# Side-chain choices in a minibinder for the chaperone Skp

The target was the molecular chaperone Skp from Bacteroidota: MKKRIIFAIFGILLFSGAMHAQGIGVVSRTAIYQSMPTFIKDLKMIDSLQSTFSMEIQKENLRLQDRVRTLLTAYNPKDDESMEAIKKRMSPKDTLALKVAFDEDLALEKRKKGYDTRLERLQKEKVEPVLKSIDEAIKKVAQGANLDVVYFIEDVNTSMAYFNEKKNFTSQVIAALKAK

The starting design was a 74-residue minibinder: SLIALLREAVREAERGSRSEEERERIRERIEEALDSGDFDPSEFFDILFDLLRAFQGFLPFSIIRRILEELLFS

This is the structural model for those sequences.
């Protein structure tokens, strides 16, 4: 009688411990985002703005480089010509044109900072609150399913040779987000 | 050794062998050396026009401007 009770208690403790130590789930970031049309629209808008700003800045940088290079082709040093000698033969017109190009570069740097500030504001206003809501929904689903860890499939897919589809909680997270 | 970094940048621009990671590392080291403020403008004279020829899309123009300001207007 005592030996049977000891085995039953021991069996319960072993199973209980294993269940608590091994709760792992996965969710799809892509599927969660695709369930949120407004968020997808905002992400695409931010990506488009970032691409447009980057292309504009690069185009203006290349234009400035070409202007300065073209302007300075007349002033290639000869033999042992010193910088002082080059300065003396640089015309006031070309000196002014070079200073104008430098002022345009400084204005371009200020514009880039303005673009970076606008993108940062959009990230904080449109992206961070949604990511926080997703994190809260994942936490709620994980607590309800007694999970210790939840991975994004997209972050671990190359390292994960197999997963049980019953441990995919994507639909439950999407449902939790819609219930808000 | 800012001058050595600039000579390396010229060689990489002329050769055209470019991993984006290697190019970014060279840019970062040049910017760090310029930010330290510990350089002698006279050292750049020999490479100035090589640098102007070779900088097509490799170095940001702000680096070129900072060097030229020291050489021409300091």
């Amino acid at each position: 009688m005592k030996k049977r009770i000891i085995f039953a208690i021991f069996g319960i403790l072993l199973f209980s411990g294993a269940m608590h130590a091994q709760g792992i789930g996965v969710v799809s970031r892509t599927a969660i985002y695709q369930s949120m049309p407004t968020f997808i629209k905002d992400l695409k808008m931010i990506d488009s703005l970032q691409s447009t700003f980057s292309m504009e800045i690069q185009k203006e940088n290349l234009r400035l480089q070409d202007r300065v290079r073209t302007l300075l082709t007349a002033y290639n040093p000869k033999d042992d010509e010193s910088m002082e000698a080059i300065k003396k033969r640089m015309s006031p017109k070309d000196t002014l044109a070079l200073k104008v190009a430098f002022d345009e570069d400084l204005a371009l740097e200020k514009r880039k900072k303005g673009y970076d500030t606008r993108l940062e504001r959009l990230q904080k206003e449109k992206v961070e609150p949604v990511l926080k809501s997703i994190d809260e929904a994942i936490k709620k689903v994980a607590q309800g399913a007694n999970l210790d860890v939840v991975y994004f499939i997209e972050d671990v897919n190359t390292s994960m040779a197999y997963f049980n589809e019953k441990k995919n909680f994507t639909s439950q997270v999407i449902a939790a987000l819609k219930a808000k | 050794s800012l001058i050595a970094l600039l000579r390396e940048a010229v060689r990489e621009a002329e050769r055209g062998s470019r991993s984006e990671e290697e190019r970014e590392r060279i840019r970062e080291r040049i910017e760090e050396a310029l930010d330290s403020g510990d350089f002698d403008p006279s050292e750049f004279f020999d490479i100035l026009f090589d640098l102007l020829r070779a900088f097509q899309g490799f170095l940001p123009f702000s680096i070129i401007r900072r060097i030229l300001e020291e050489l021409l207007f300091s």

The target site was mostly helical. It offered hydrophobic residues such as V68, L72, M83, I86, L98 and F102, polar and charged ones such as Q65, R69, D105 and E109, and a loop including N76, P77, E81 and S82. The binder faced it with helices 3 and 4 and the adjoining loops.

All structures and rankings here come from computed predictions, not from measured binding. Each candidate was compared with the parent sequence, the best design up to that point.

## 1. L to F at position 52 and L to E at position 59

Binder L52, in helix 3, grazed target V68, R69 and L72, while loop residue L59 made a backbone hydrogen bond to target Q65. The candidate ranked far lower and was dropped. No reliable pose emerged, so the added bulk and the added charge could not be judged separately.

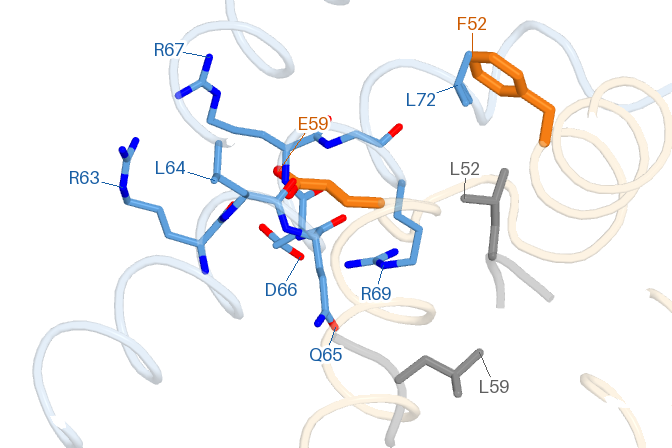
L to F at 52 and L to E at 59, overlaid on the parent's pose near target Q65, V68, R69 and L72, with old side chains gray, new ones orange and target residues blue. Dashes in these pictures mark polar contacts in a single prediction; only those that persist from model to model count as bonds in the text.

## 2. D to K at position 46

Binder D46, in helix 3, had no consistent contact with the target. The calculation favored the substitution, and it was kept. Lysine had no consistent contact either, although binder Q56 gained a backbone hydrogen bond to target Q65. The charge reversal may have acted indirectly, perhaps by suiting the target's acidic loop residues.

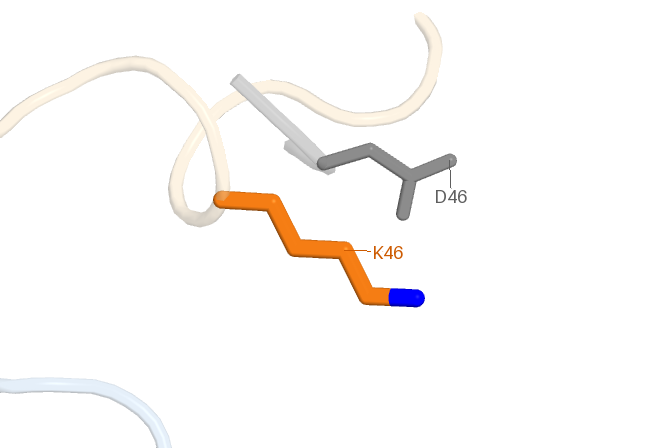
D to K at 46, with no target residue close enough to draw.

## 3. F to L at position 49

Binder F49, in helix 3, rested against target L72, Y75, N76 and P77. Predicted affinity was higher with leucine, which joined K46 in the parent sequence. L49 touched only target L72 and N76, and the Q56 hydrogen bond disappeared. However, binder S42 now bonded to the backbone of target E81 and met S82 and M83. The smaller side chain may have let the helix settle against that loop.

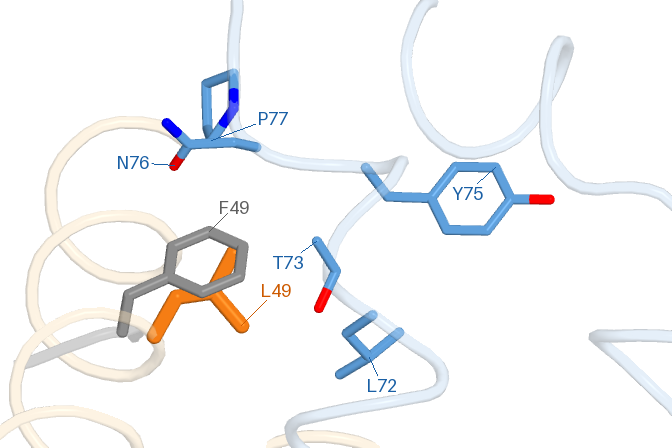
F to L at 49, beside target L72, Y75, N76 and P77.

## 4. F to R at position 45 and L to F at position 52

In helix 3, binder F45 nestled among target L72, P77, M83 and I86, and L52 lay against target R69. The pair produced a large predicted loss and was discarded. The complex could not be modelled with confidence. Arginine would plausibly suit that hydrophobic patch poorly, but F52 could also have contributed.

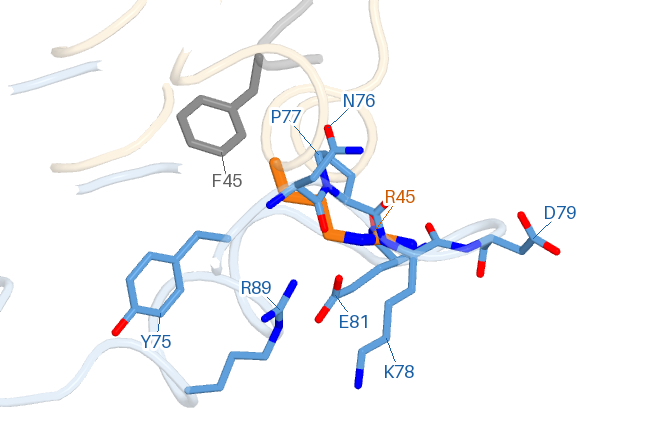
F to R at 45, overlaid on the parent's pose near target Y75, P77, D79 and E81.

## 5. L to F at position 72

Binder L72, at the end of helix 4, touched target M83 and M90. The ranking was essentially unchanged, so the parent sequence stood. Phenylalanine additionally reached target I86, K87 and L98, but this wider contact brought no clear advantage.

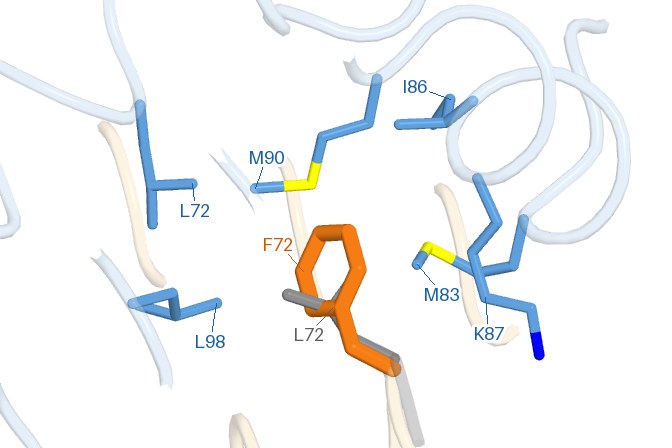
L to F at 72, among target M83, I86, K87, M90 and L98.

## 6. Q to P at position 56 and L to F at position 72

Binder loop residue Q56 leaned on target L62, and binder L72 on target M83 and M90. This candidate was superior by the score, and both substitutions were carried forward.

P56 only brushed target L62 and Q65, while F72 again extended to I86, K87 and L98. Binder L49 lost contact with target L72, as did binder F61 with target F102. Since F72 alone had been neutral, proline appeared to make the difference in this background, possibly by stiffening the loop.

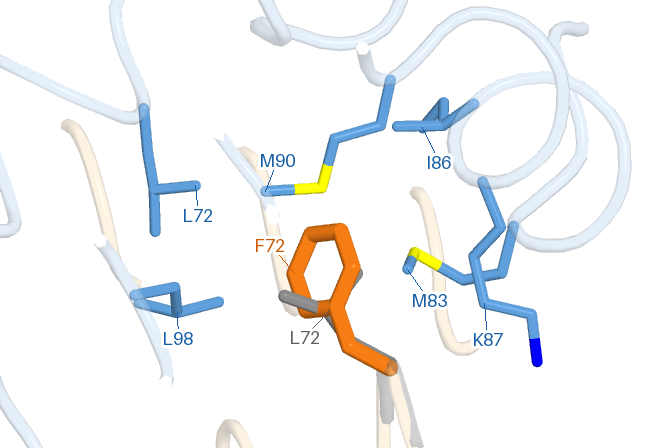
L to F at 72 in the double substitution, with target M83, I86, K87, M90 and L98.

## 7. F to P at position 45

Binder F45 still occupied the patch formed by target L72, P77, M83 and I86. The calculation strongly disfavored proline, and the parent sequence remained. P45 touched target P77, E81, S82, M83 and I86 but missed L72. Binder K46 and L49 found new contacts, while S42 lost its hold on the target. Proline lacks a backbone NH and may have distorted the helix, besides removing the aromatic ring.

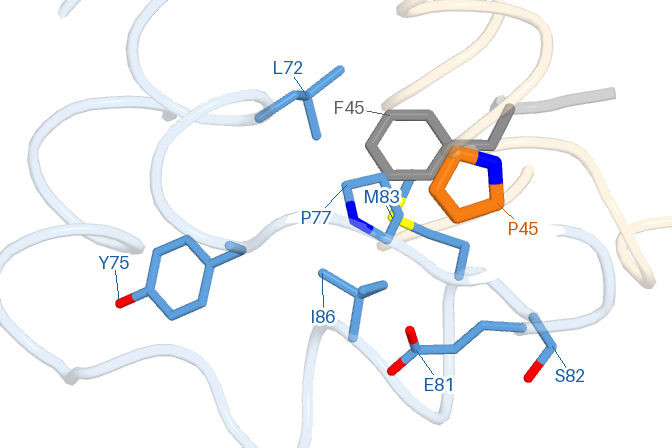
F to P at 45, near target L72, P77, M83 and I86.

## 8. F to L at position 72

Binder F72 spanned target M83, I86, K87, M90 and L98. Restoring leucine lowered the ranking, so phenylalanine stayed. Leucine reached only M83 and M90, although binder L49 and F61 recovered the contacts lost in candidate 6. The larger ring therefore seemed to help once P56 was present, suggesting that the two substitutions worked together.

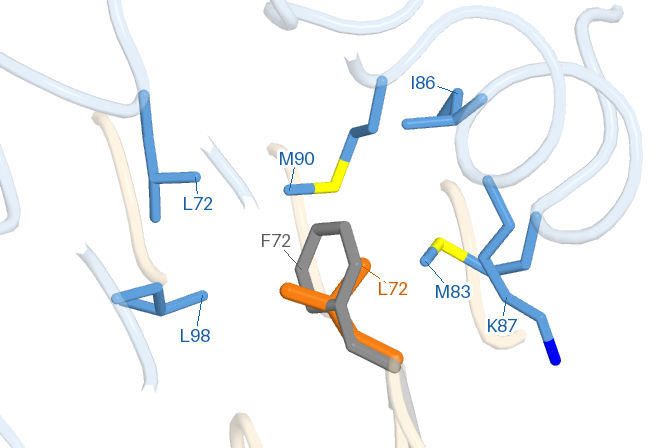
F to L at 72, facing target M83, I86, K87, M90 and L98.

## 9. F to E at position 45

The ring of binder F45 covered target L72, P77, M83 and I86. With glutamate, predicted affinity was much lower, and the candidate was set aside. E45 touched only target S82, and binder S42 again lost its contacts. New ones from binder L48 and F72 evidently did not compensate. A carboxylate is costly to bury against nonpolar groups, which probably kept it out of the patch.

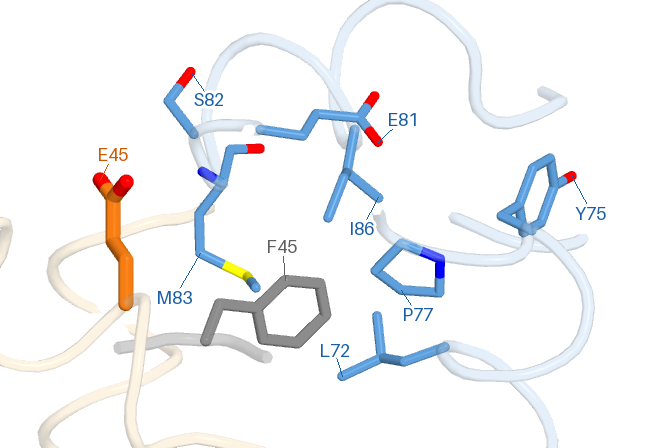
F to E at 45, near target L72, P77, S82, M83 and I86.

## 10. L to M at position 52 and S to T at position 62

Binder L52 contacted target R69, and S62, in helix 4, skimmed target N61, D105 and E109. The result was a predicted loss, and neither substitution was kept. M52 spread across target Q65, V68 and R69, T62 formed a hydrogen bond to target E109, and binder L49 regained target L72. These added contacts did not explain the decline, and neither substitution was tested alone.

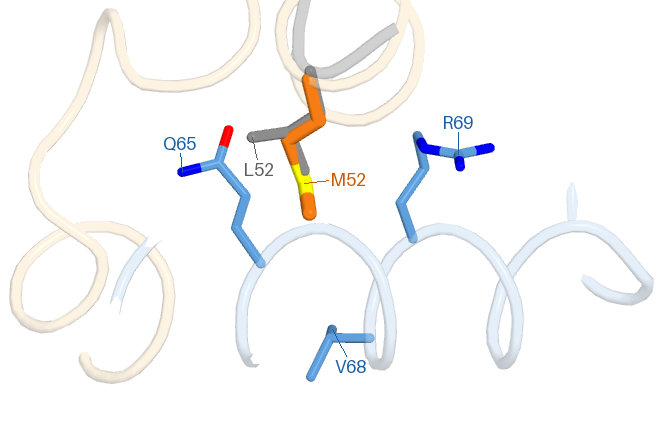
L to M at 52, beside target Q65, V68 and R69.

## 11. R to E at position 53

Binder R53, in helix 3, made only marginal contact with target R69. The calculation had no clear preference, and arginine was retained. E53 lay against R69, but no salt bridge appeared. Opposite charges might seem a better match, yet surrounding water may have weakened any attraction.

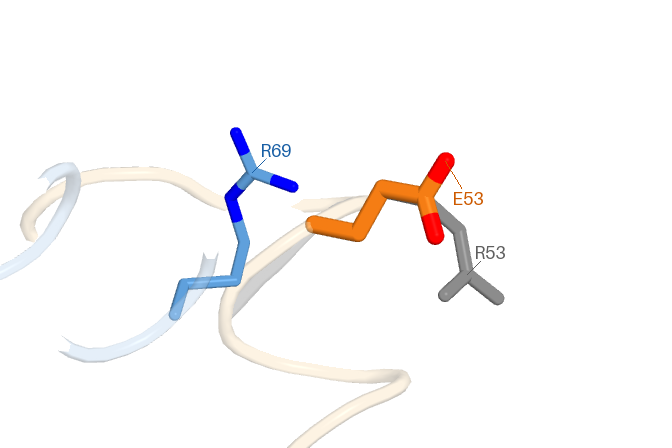
R to E at 53, next to target R69.

## 12. L to F at position 52 and L to A at position 71

Binder L52 rested on target R69, and L71, in helix 4, on target M83. The candidate was far inferior by the score and went no further. F52 met target V68 and R69, while A71 still touched M83. Binder L49, F61 and F72 gained contacts, but those of S42 vanished. The ring may have shifted helix 3, or alanine may have left a cavity. All three candidates carrying F52 fared badly, though each had a second substitution.

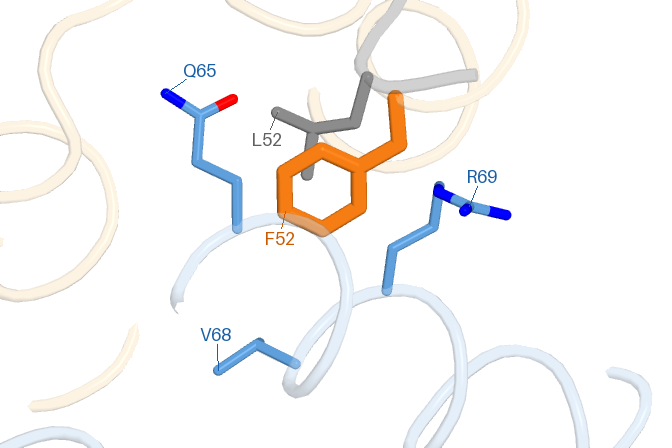
L to F at 52, against target Q65, V68 and R69.

## 13. P to T at position 60

Binder P60, in the loop before helix 4, lightly touched target N61. Threonine ranked lower and was not adopted. It brushed target N61 and Q65, so the contacts offered little explanation. Proline may have helped by holding the loop in shape.

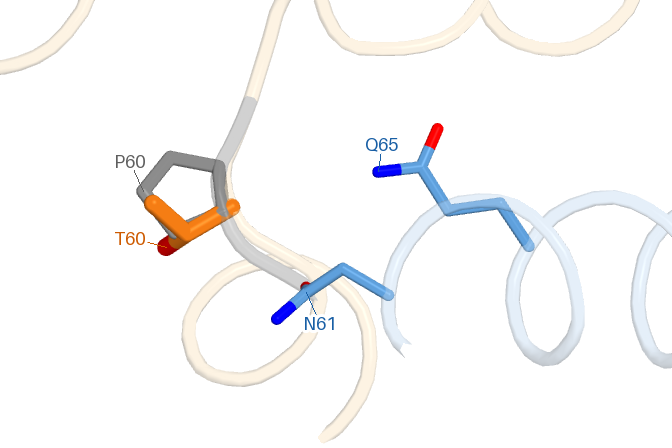
P to T at 60, near target N61 and Q65.

## 14. L to F at position 68

Binder L68, in helix 4, sat against target L72 and F102. A large predicted loss followed, and leucine stayed. F68 also reached target V68, and binder F61 regained target F102, while binder S42 lost target M83. The ring was probably too bulky for this central position, despite being suitably hydrophobic.

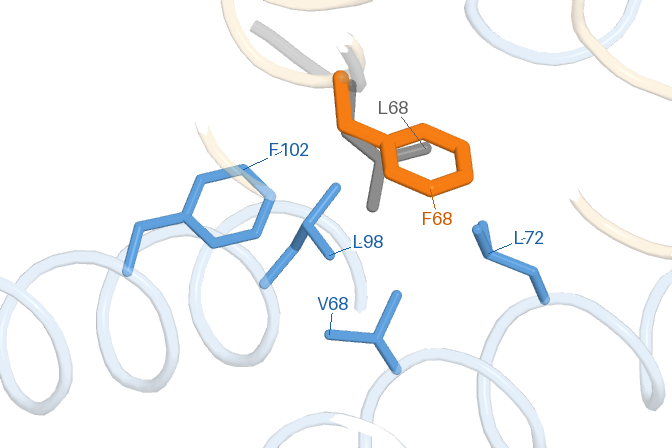
L to F at 68, among target V68, L72, L98 and F102.

## 15. G to N at position 57

Binder loop residue G57 made a backbone hydrogen bond to target Q65. Asparagine was disfavored by the calculation and was not kept. N57 preserved that bond and touched target L62, and binder L49 regained target L72. However, the backbone bonds from binder L59 to target Q65 and from binder F61 to target N61 were lost. Glycine's conformational freedom may have allowed the loop to form all three.

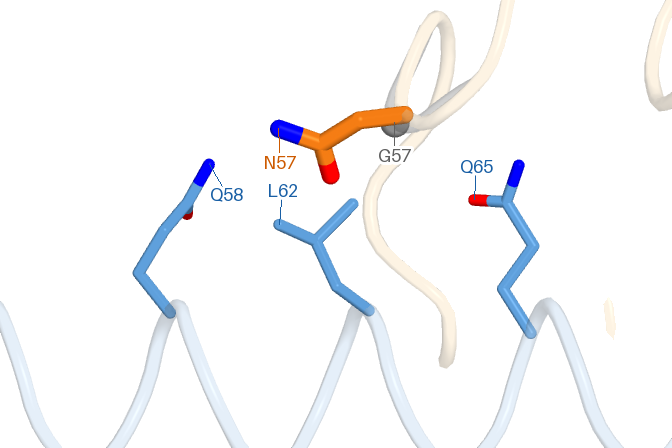
G to N at 57, beside target Q58, L62 and Q65.

## The best design and what the target favors

Candidate 6 was best overall, carrying K46, L49, P56 and F72: SLIALLREAVREAERGSRSEEERERIRERIEEALDSGDFDPSEFFKILLDLLRAFPGFLPFSIIRRILEELFFS

It ranked far higher than the starting design, with a confidently predicted interface.

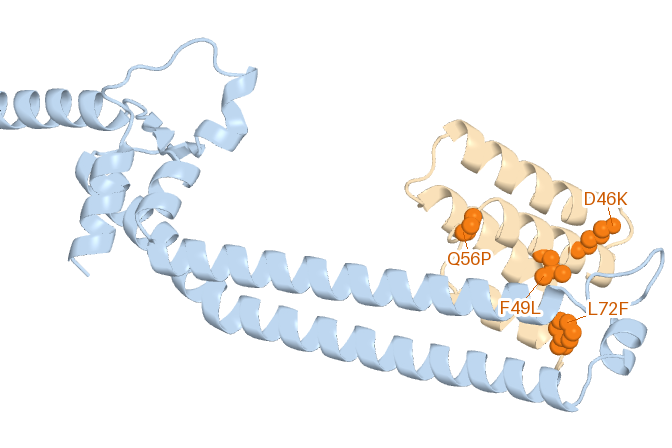
The final complex, with the target pale blue, the binder pale orange and the side chains that differ from the start as orange spheres.

The predictions favored hydrophobic side chains sized to their positions. Binder F45 covered target L72, P77, M83 and I86, and F72, preferred alongside P56, filled the area around M83, M90 and L98. At 49 and 68, leucine was better than phenylalanine. Binder F61 on target L64 and V68, F73 on L98 and F102, and R65 with salt bridges to D105 and E109 also carried the interface, but alternatives were not tested.

Around this core, the predictions favored lysine over aspartate at binder position 46, and a loop containing P56, G57 and P60 whose backbone bonded to target Q65. The hydrogen bond from binder S42 to target E81 was a feature of the best design that several poor candidates lost.

The calculations argued against charge or proline at 45, extra bulk at 68 and, less certainly, an aromatic ring at 52. Additional contacts alone were no guarantee of a predicted gain.